Redesigning an antibody against a Rhodobacterales nuclease domain protein

The antibody Fv covered an acidic stretch of helix and loop, flanked by hydrophobic side chains and an arginine. This surface belongs to a Phage-Barnase-EndoU-ColicinE5/D-RelE like nuclease 3 domain-containing protein from Rhodobacterales.

Target: MVRKFKFIDLYPGAAPVEAIYATLGIEMDAGNVKCSAPALSHAAKRHPDDVSVILPHLSDIISHPLYMGDDFRNPGKIELVGKIAGRTGAALVAVTVVLNANDGHYHVCSMYLITQSELDKKRDKGILKVTRI

Starting antibody: VH: DVQLQESGPSLVKPSQTLSLTCSVTGDSISKLSWSWIRKFPGNRLEYMGYVSSWGSAYYNPSLKSRISITRDTSKNQYYLDLNSVTTEDTATYYCANRYLHYWGQGTLVTVSA VL: DIVLTQSPATLSVTPGNSVSLSCRASQSVNLLLHWYQQKSHESPRLLIKFISESVSGIPSRFSGSGSGTDFTLSINSVETEDFGMYFCQQRTDRLTTFGGGTKLEIK

The predicted pose of the binder on its target:
């Protein structure tokens, strides 16, 4: 797919805060997620082919992630992971755990595809857990 | 570890405003929501409301006309103000986080002439 | 508002026996049902979260079960330290309610 796309701010919905608490033990306020145009541009530069695959599913991945994890190497962020029908591997969306003081949203920090092998490795290490709820 | 401590008067006269402070240590209050709960002499618990990490407050509808929950992030404190109290507001008041995992020790407030 | 109805209001038990405390919700609360204990002169403490999930530091004799609108806290082999009040609690985004409580007392 050829991308000729100006990014705009996206609002994929509420963070799954009760599922995060049940699964990871992390307490977060109720709040909506924002994916800013600069964040989309940054993700597209780092992962040129991934963003267009993930975007149609972004709201579902955030609202109903299949797996989630707290990557301690990136403190203050949570990884939300969903499968995309017809593909091996998974989509990973990282979001902040604290609402931004200026706009009151959680923010998407990155998004990219991971292989099935990478998913299995994160699961085996306990980095990604099956989402409860 | 997060610790919470209530402070304020133990005796308030009817029609006055009950004002309590919760001091939080071990984490910043700017990151989370913080609650007030009370226990009546008959052992009934009532969730009073919370102040969110962005400063908005949500109140139990039964108290909405009389209650205010505010915070001061520079002092790491949040507050309860309950207006126009009656003897029926006599209770032990607790501060707690939004998820009710961390609780203060509670403070008894008696409303009496 | 979601109403949580606890029964019985008072439960008398001889230490060593097992008990079950009931909590019924006026509508489904999904997994968002939690149990608290409050002993005399203490603050409430979380016993069980999300219907049945254990909490660190809570004795294994406490367990939770149920689904939909009917929930149970079970205490195997009650100990003298277990006497006190027990509350169920539910939480939506903005609504939090407690049940009326069950007093567990020595028979």
């Amino acid at each position: 797919m050829v991308r000729k796309f100006k990014f705009i701010d996206l609002y994929p919905g509420a963070a799954p805060v009760e599922a995060i608490y049940a699964t990871l033990g992390i307490e977060m306020d109720a709040g909506n997620v924002k994916c800013s145009a600069p964040a989309l541009s940054h993700a597209a530069k780092r992962h040129p082919d991934d963003v267009s695959v993930i975007l149609p599913h972004l709201s579902d991945i955030i609202s109903h992630p299949l797996y989630m994890g707290d990557d301690f190497r990136n403190p203050g962020k949570i990884e939300l992971v969903g499968k995309i029908a017809g593909r091996t591997g998974a989509a990973l969306v990282a979001v902040t755990v604290v609402l931004n003081a200026n706009d009151g949203h959680y923010h998407v920090c990155s998004m990219y595809l991971i292989t099935q092998s990478e998913l299995d490795k994160k699961r085996d290490k306990g980095i990604l857990k099956v989402t409860r709820i | 570890d997060v610790q919470l401590q209530e402070s304020g008067p133990s005796l308030v006269k009817p029609s006055q405003t009950l004002s309590l402070t919760c001091s939080v240590t071990g984490d910043s209050i700017s990151k989370l929501s913080w609650s007030w709960i009370r226990k009546f002499p008959g052992n009934r618990l009532e969730y009073m409301g919370y102040v969110s990490s962005w400063g908005s407050a949500y109140y139990n509808p039964s108290l909405k006309s009389r209650i205010s929950i505010t915070r001061d992030t520079s002092k790491n404190q949040y507050y309860l103000d309950l207006n126009s109290v009656t003897t029926e507001d006599t209770a032990t008041y607790y501060c707690a986080n939004r998820y009710l995992h961390y609780w203060g020790q509670g403070t008894l407030v008696t409303v009496s002439a | 508002d979601i109403v949580l109805t606890q029964s019985p209001a008072t439960l008398s038990v001889t230490p060593g026996n097992s008990v079950s405390l009931s909590c019924r919700a006026s509508q489904s609360v999904n997994l968002l049902l939690h149990w608290y204990q409050q002993k005399s002169h203490e603050s409430p403490r979380l016993l069980i979260k999300f219907i049945s999930e254990s909490v660190s530091g809570i004795p294994s004799r406490f367990s939770g079960s149920g689904s939909g609108t009917d929930f149970t806290l079970s205490i195997n082999s009650v100990e003298t330290e277990d006497f006190g009040m027990y509350f169920c609690q539910q939480r939506t985004d903005r609504l939090t309610t407690f049940g009326g409580g069950t007093k567990l007392e020595i028979k």

All structures and effects on binding were computed, not measured. Numbering is sequential along each chain, and antibody residues are marked VH or VL. Each design was built on and compared with the best design so far, and replacements were carried forward only where stated.

1. Lysine went in place of VH Arg98, which had no steady contact, and arginine in place of VH Tyr99, which lay against target Tyr21 and Glu27 and hydrogen-bonded to the Met28 backbone. Computed binding went down. The complex could not be modelled reliably, though losing the tyrosine's contacts may have contributed.

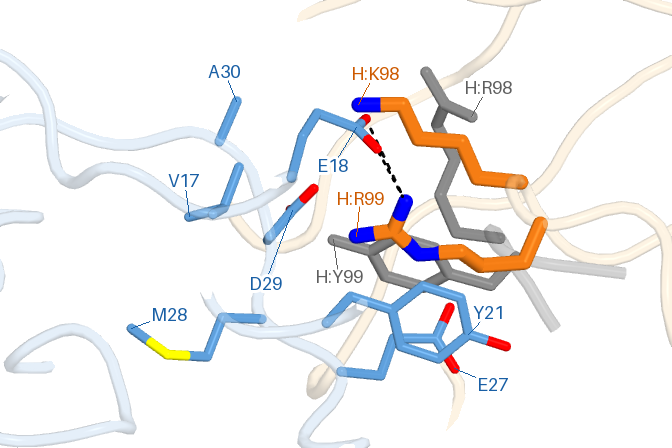
Lysine in place of VH Arg98 and arginine in place of VH Tyr99 near target Glu18, Tyr21 and Glu27, with old side chains gray, new ones orange and the target blue. Here and below, any dashes link polar atoms that lie close in one sampled model; a bond that most other predictions lack is treated as absent in the text.

2. Tryptophan in place of VL Phe50, which rested on target Tyr21, Ala22 and Ile133, came with valine in place of VL Glu53, the salt-bridge partner of target Arg132. The pair was expected to hurt binding. No dependable structure emerged; the larger ring may have crowded the site, and valine cannot pair with a charge.

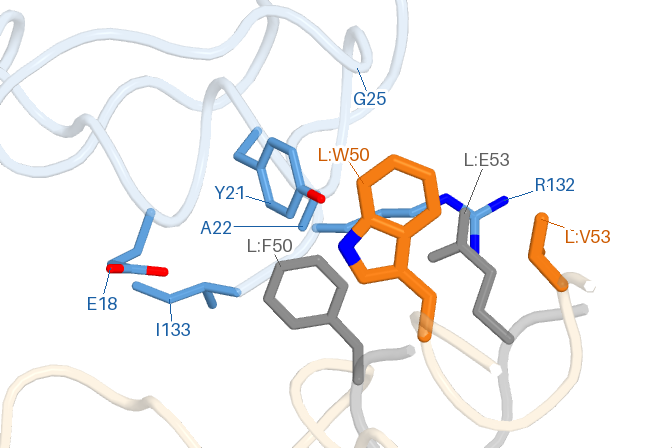
Tryptophan in place of VL Phe50 and valine in place of VL Glu53, with target Tyr21, Ala22, Arg132 and Ile133.

3. This design had histidine in place of VH Lys31, which grazed target Asp29, and lysine in place of VH Asn97, which hydrogen-bonded to target Glu27. Predicted binding improved, and both were kept. VH His31 made no steady contact, but VH Lys97 formed a salt bridge with Glu27, while VH Arg98 gained one with target Glu18 and a hydrogen bond to the Met28 backbone. Better charge pairing was the likely reason.

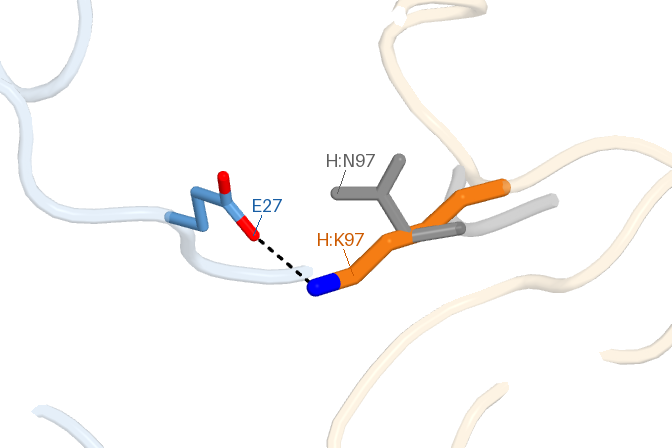
Lysine in place of VH Asn97, beside target Glu27.

4. Arginine in place of VH Tyr99, still against target Tyr21, Glu27 and Met28, was combined with valine in place of VL Leu31, on target Ile133, and proline in place of VL Arg91, which paired with target Glu18. The trio was predicted to boost binding greatly and was carried forward. VH Arg99 formed a salt bridge with Glu18, lay along Tyr21 and Glu27, and bonded to Glu27 through the backbone. VL Pro91 met Tyr21 and VL Val31 met target Arg132, while the previous design's new bonds disappeared. Removing VL Arg91 may have freed Glu18 for VH Arg99, which would fit the different result in design 1.

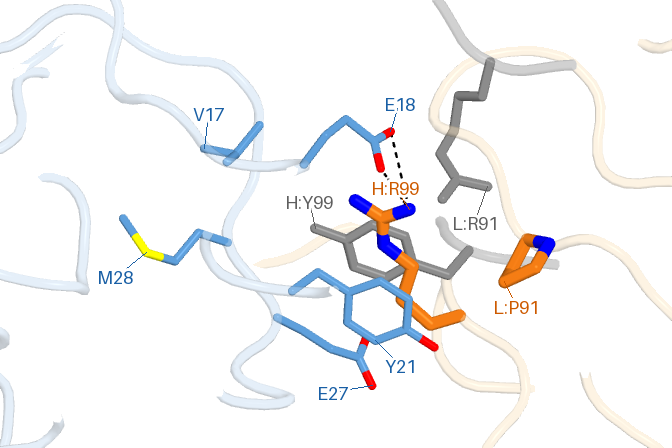
Arginine in place of VH Tyr99 and proline in place of VL Arg91, with target Glu18, Tyr21 and Glu27.

5. Proline went in place of VH His101, which touched and hydrogen-bonded to target Tyr21, and serine in place of VL Thr92, which brushed target Glu18. Predicted binding was essentially unchanged. The serine stayed peripheral and the proline made no steady contact, suggesting that the histidine's bond was dispensable.

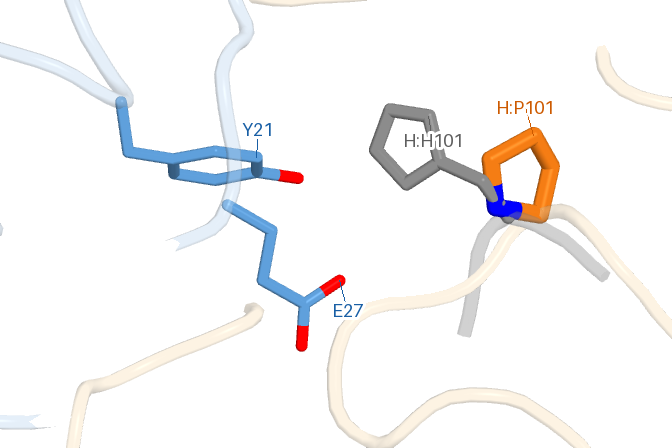
Proline in place of VH His101, near target Tyr21 and Glu27.

6. Asparagine in place of VH Arg99, the partner of target Glu18, Tyr21 and Glu27, joined tryptophan in place of VL Glu53, which paired with target Arg132, and histidine in place of VL Thr92, at the edge of Glu18. Computed binding fell sharply. The model found no convincing arrangement, plausibly because two salt bridges were removed at once.

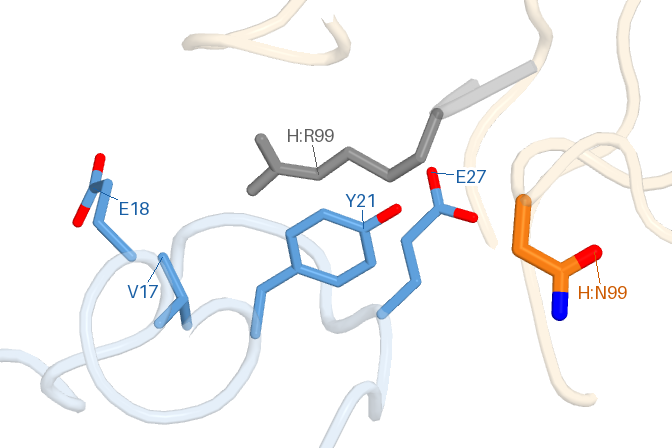
Asparagine in place of VH Arg99, with target Glu18, Tyr21 and Glu27.

7. Here lysine stood in place of VH Arg98 and serine in place of VL Thr92, residues that only skimmed target Glu27 and Glu18, respectively. By the model, the antibody was about as likely to bind. Both contacts stayed marginal, as expected of conservative replacements, although VH Arg99 lost its backbone bond to Glu27.

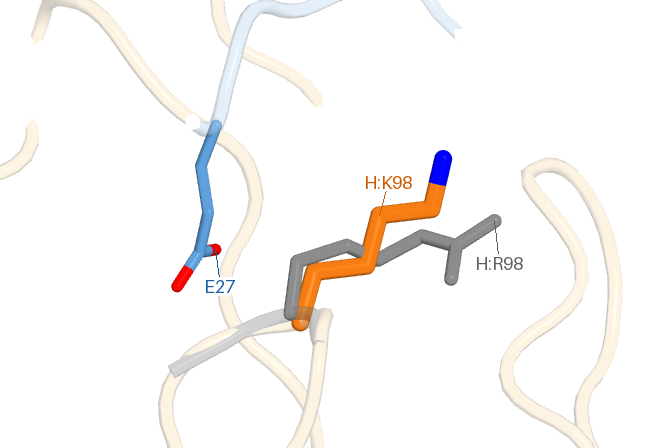
Lysine in place of VH Arg98, beside target Glu27.

8. Tyrosine went in place of VH Ser52 and glutamine in place of VL Thr92, which lightly touched target Asp29 and Glu18, respectively, with phenylalanine in place of VH Arg99, Glu18's salt-bridge partner. Predicted binding was much reduced, and no reliable complex resulted. Phenylalanine cannot balance an acid, though the added bulk at VH 52 could also have been responsible.

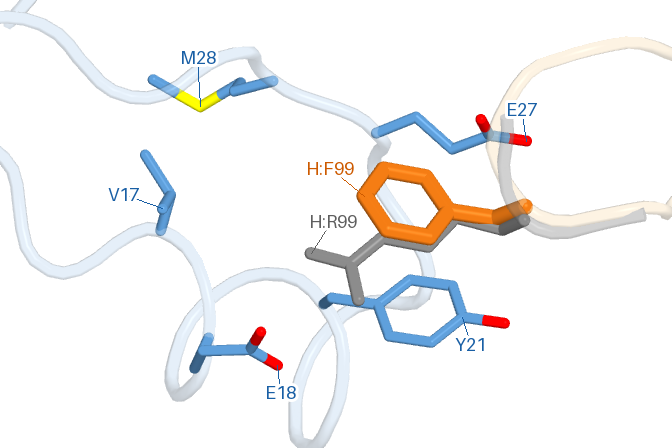
Phenylalanine in place of VH Arg99, overlaid on the earlier structure near target Glu18, Tyr21 and Glu27.

9. Glutamate in place of VH Leu32, which rested on target Glu27 and Met28, accompanied histidine in place of VH Ser52, at the fringe of target Asp29, and lysine in place of VH His101, bonded to target Tyr21. Together they were predicted to diminish binding. VH His52 gained contact with Asp29 and a bond to the target Ala30 backbone, which VH Trp54 lost, and VH Lys101 hardly reached Glu27. VH Glu32 sat close to Glu27, so repulsion was a likely cause.

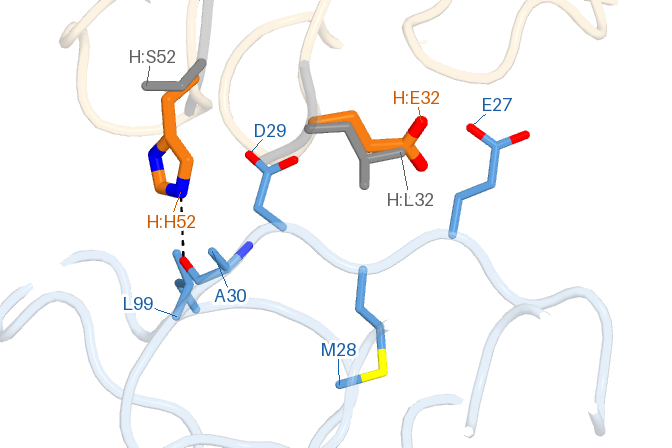
Glutamate in place of VH Leu32 and histidine in place of VH Ser52, along target Glu27 to Ala30.

10. Proline in place of VH His101, the residue bonded to target Tyr21, was now paired with glutamine in place of VL Arg94, which had no steady contact. Computed binding went up, and both were retained. Neither new residue held the target. VH Arg98 gained a backbone bond to target Glu27, while a few other contacts vanished. Comparison with design 5 hints at a role for the glutamine, but the contacts do not explain the gain.

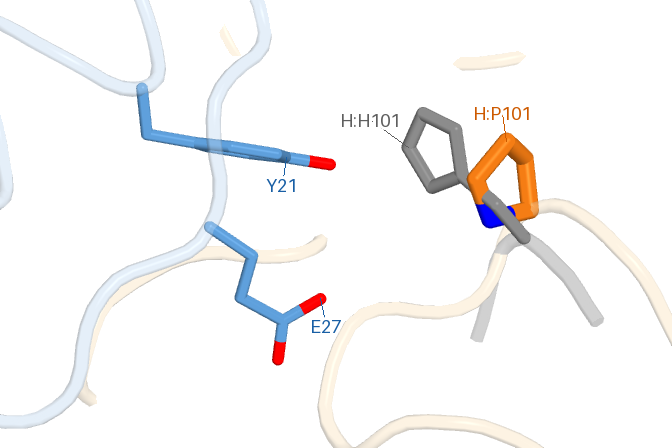
Proline in place of VH His101, with target Tyr21 and Glu27.

11. Arginine went in place of VL Leu32, which covered target Tyr21, Ala22 and Ile133, asparagine in place of VL Pro91, also on Tyr21, and glycine in place of VL Asp93, which touched target Glu18 despite their like charges. This antibody was far less likely to bind, by the model. Its placement was uncertain, but polar side chains probably suited the hydrophobic patch poorly.

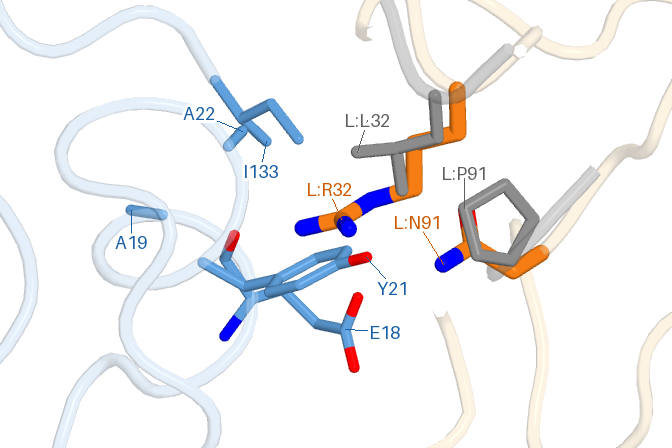
Arginine in place of VL Leu32 and asparagine in place of VL Pro91, overlaid on the earlier structure near target Tyr21, Ala22 and Ile133.

12. Alanine in place of VH Ser33, which hydrogen-bonded to target Asp29, came with serine in place of VL Pro91, on target Tyr21, and glycine in place of VL Asp93, on target Glu18. The set was expected to hurt binding badly. The alanine and serine made only glancing contacts, the glycine had no steady one, and VH Trp54 lost its bond to target Ala30. Weaker holds on both Asp29 and Tyr21 probably outweighed any relief of repulsion.

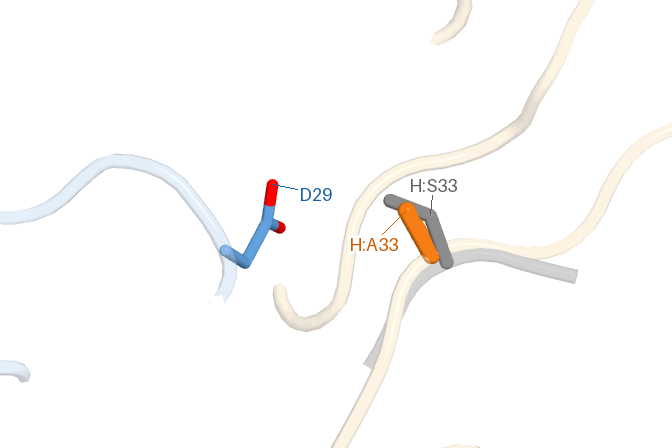
Alanine in place of VH Ser33, beside target Asp29.

13. This design carried aspartate in place of VH Ser33, bonded to target Asp29, and alanine in place of VH Arg98, which made a backbone bond to target Glu27. Predicted binding dropped steeply, leaving no trustworthy structure. Adding a negative charge and removing a positive one probably clashed with this acidic loop.

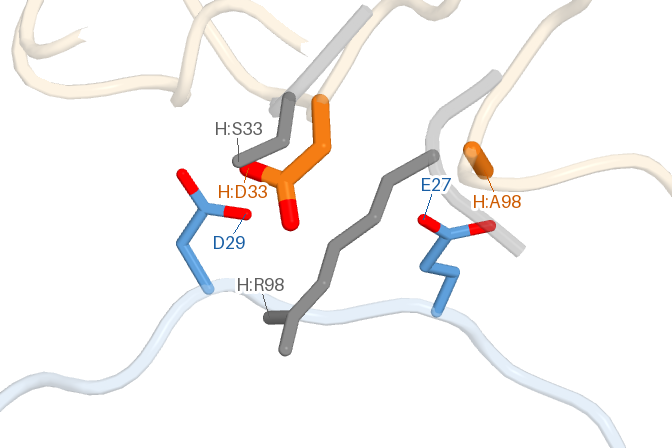
Aspartate in place of VH Ser33 and alanine in place of VH Arg98, overlaid on the earlier structure near target Glu27 and Asp29.

14. Phenylalanine went in place of VH His31, by now against target Val98, and isoleucine in place of VH Trp54, which bonded to the target Ala30 backbone and lay on Leu99 and Gly104. Computed binding stayed about level. The isoleucine had no steady contact, while the phenylalanine spread over target Val98, Leu99 and Ala101, perhaps compensating.

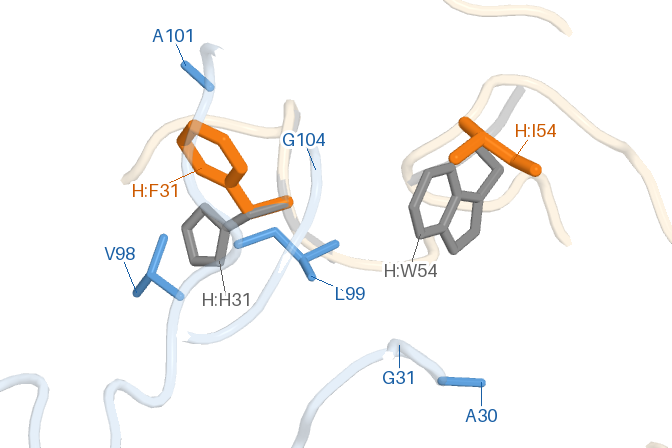
Phenylalanine in place of VH His31 and isoleucine in place of VH Trp54, with target Ala30, Val98, Leu99 and Ala101.

15. Valine in place of VH Ser53, which hydrogen-bonded to target Asp29, joined alanine in place of VL Leu32, on target Tyr21, Ala22 and Ile133, and glutamate in place of VL Asp93, on target Glu18. They were predicted to diminish binding severely. The valine kept its packing and backbone bond but lacked the hydroxyl, the alanine scarcely reached Tyr21, and the glutamate had no steady contact. Three hydrogen bonds elsewhere also disappeared, suggesting that the whole interface had loosened.

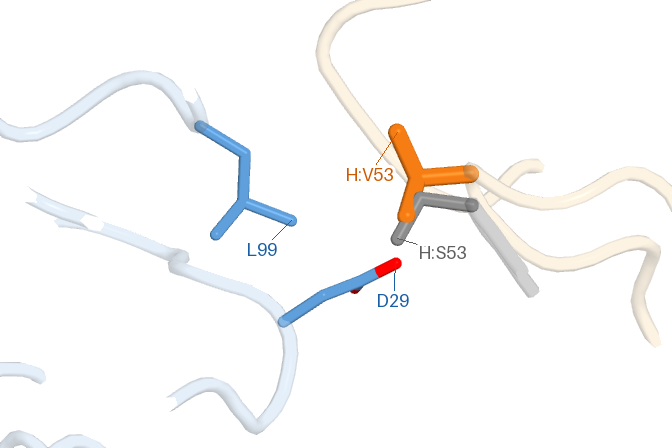
Valine in place of VH Ser53, near target Asp29 and Leu99.

Design 10 was the best overall, with a confidently modelled interface and far better predicted binding than the start. It carried VH His31, Lys97, Arg99 and Pro101, and VL Val31, Pro91 and Gln94.

Final antibody: VH: DVQLQESGPSLVKPSQTLSLTCSVTGDSISHLSWSWIRKFPGNRLEYMGYVSSWGSAYYNPSLKSRISITRDTSKNQYYLDLNSVTTEDTATYYCAKRRLPYWGQGTLVTVSA VL: DIVLTQSPATLSVTPGNSVSLSCRASQSVNVLLHWYQQKSHESPRLLIKFISESVSGIPSRFSGSGSGTDFTLSINSVETEDFGMYFCQQPTDQLTTFGGGTKLEIK

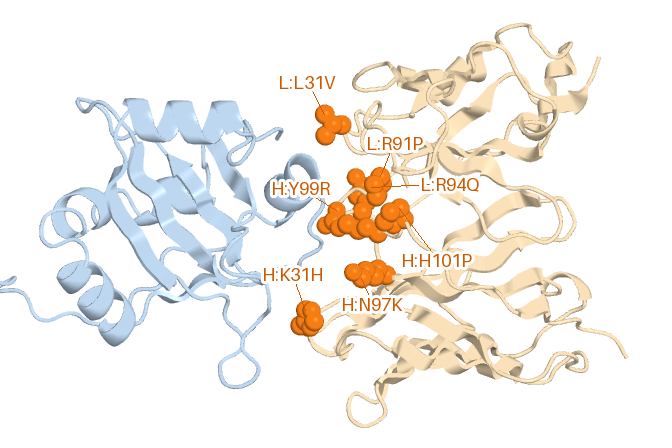
The final complex, with the target pale blue, the antibody pale orange and the changed side chains as orange spheres.

Because replacements came in groups, the role of each position remains an inference. The predictions favored arginine at VH 99, alongside proline at VL 91, to pair with target Glu18 and cover Tyr21. They favored serine hydroxyls at VH 33 and 53 for target Asp29, hydrophobic VL Leu32 and Phe50 around Tyr21 and Ala22, and an acid at VL 53 for Arg132. An aromatic ring at VH 31 or 54 appeared to suit target Leu99. They disfavored acids at VH 32 or 33, neutral replacements for VH Arg99, and polar or undersized side chains on the patch around Tyr21.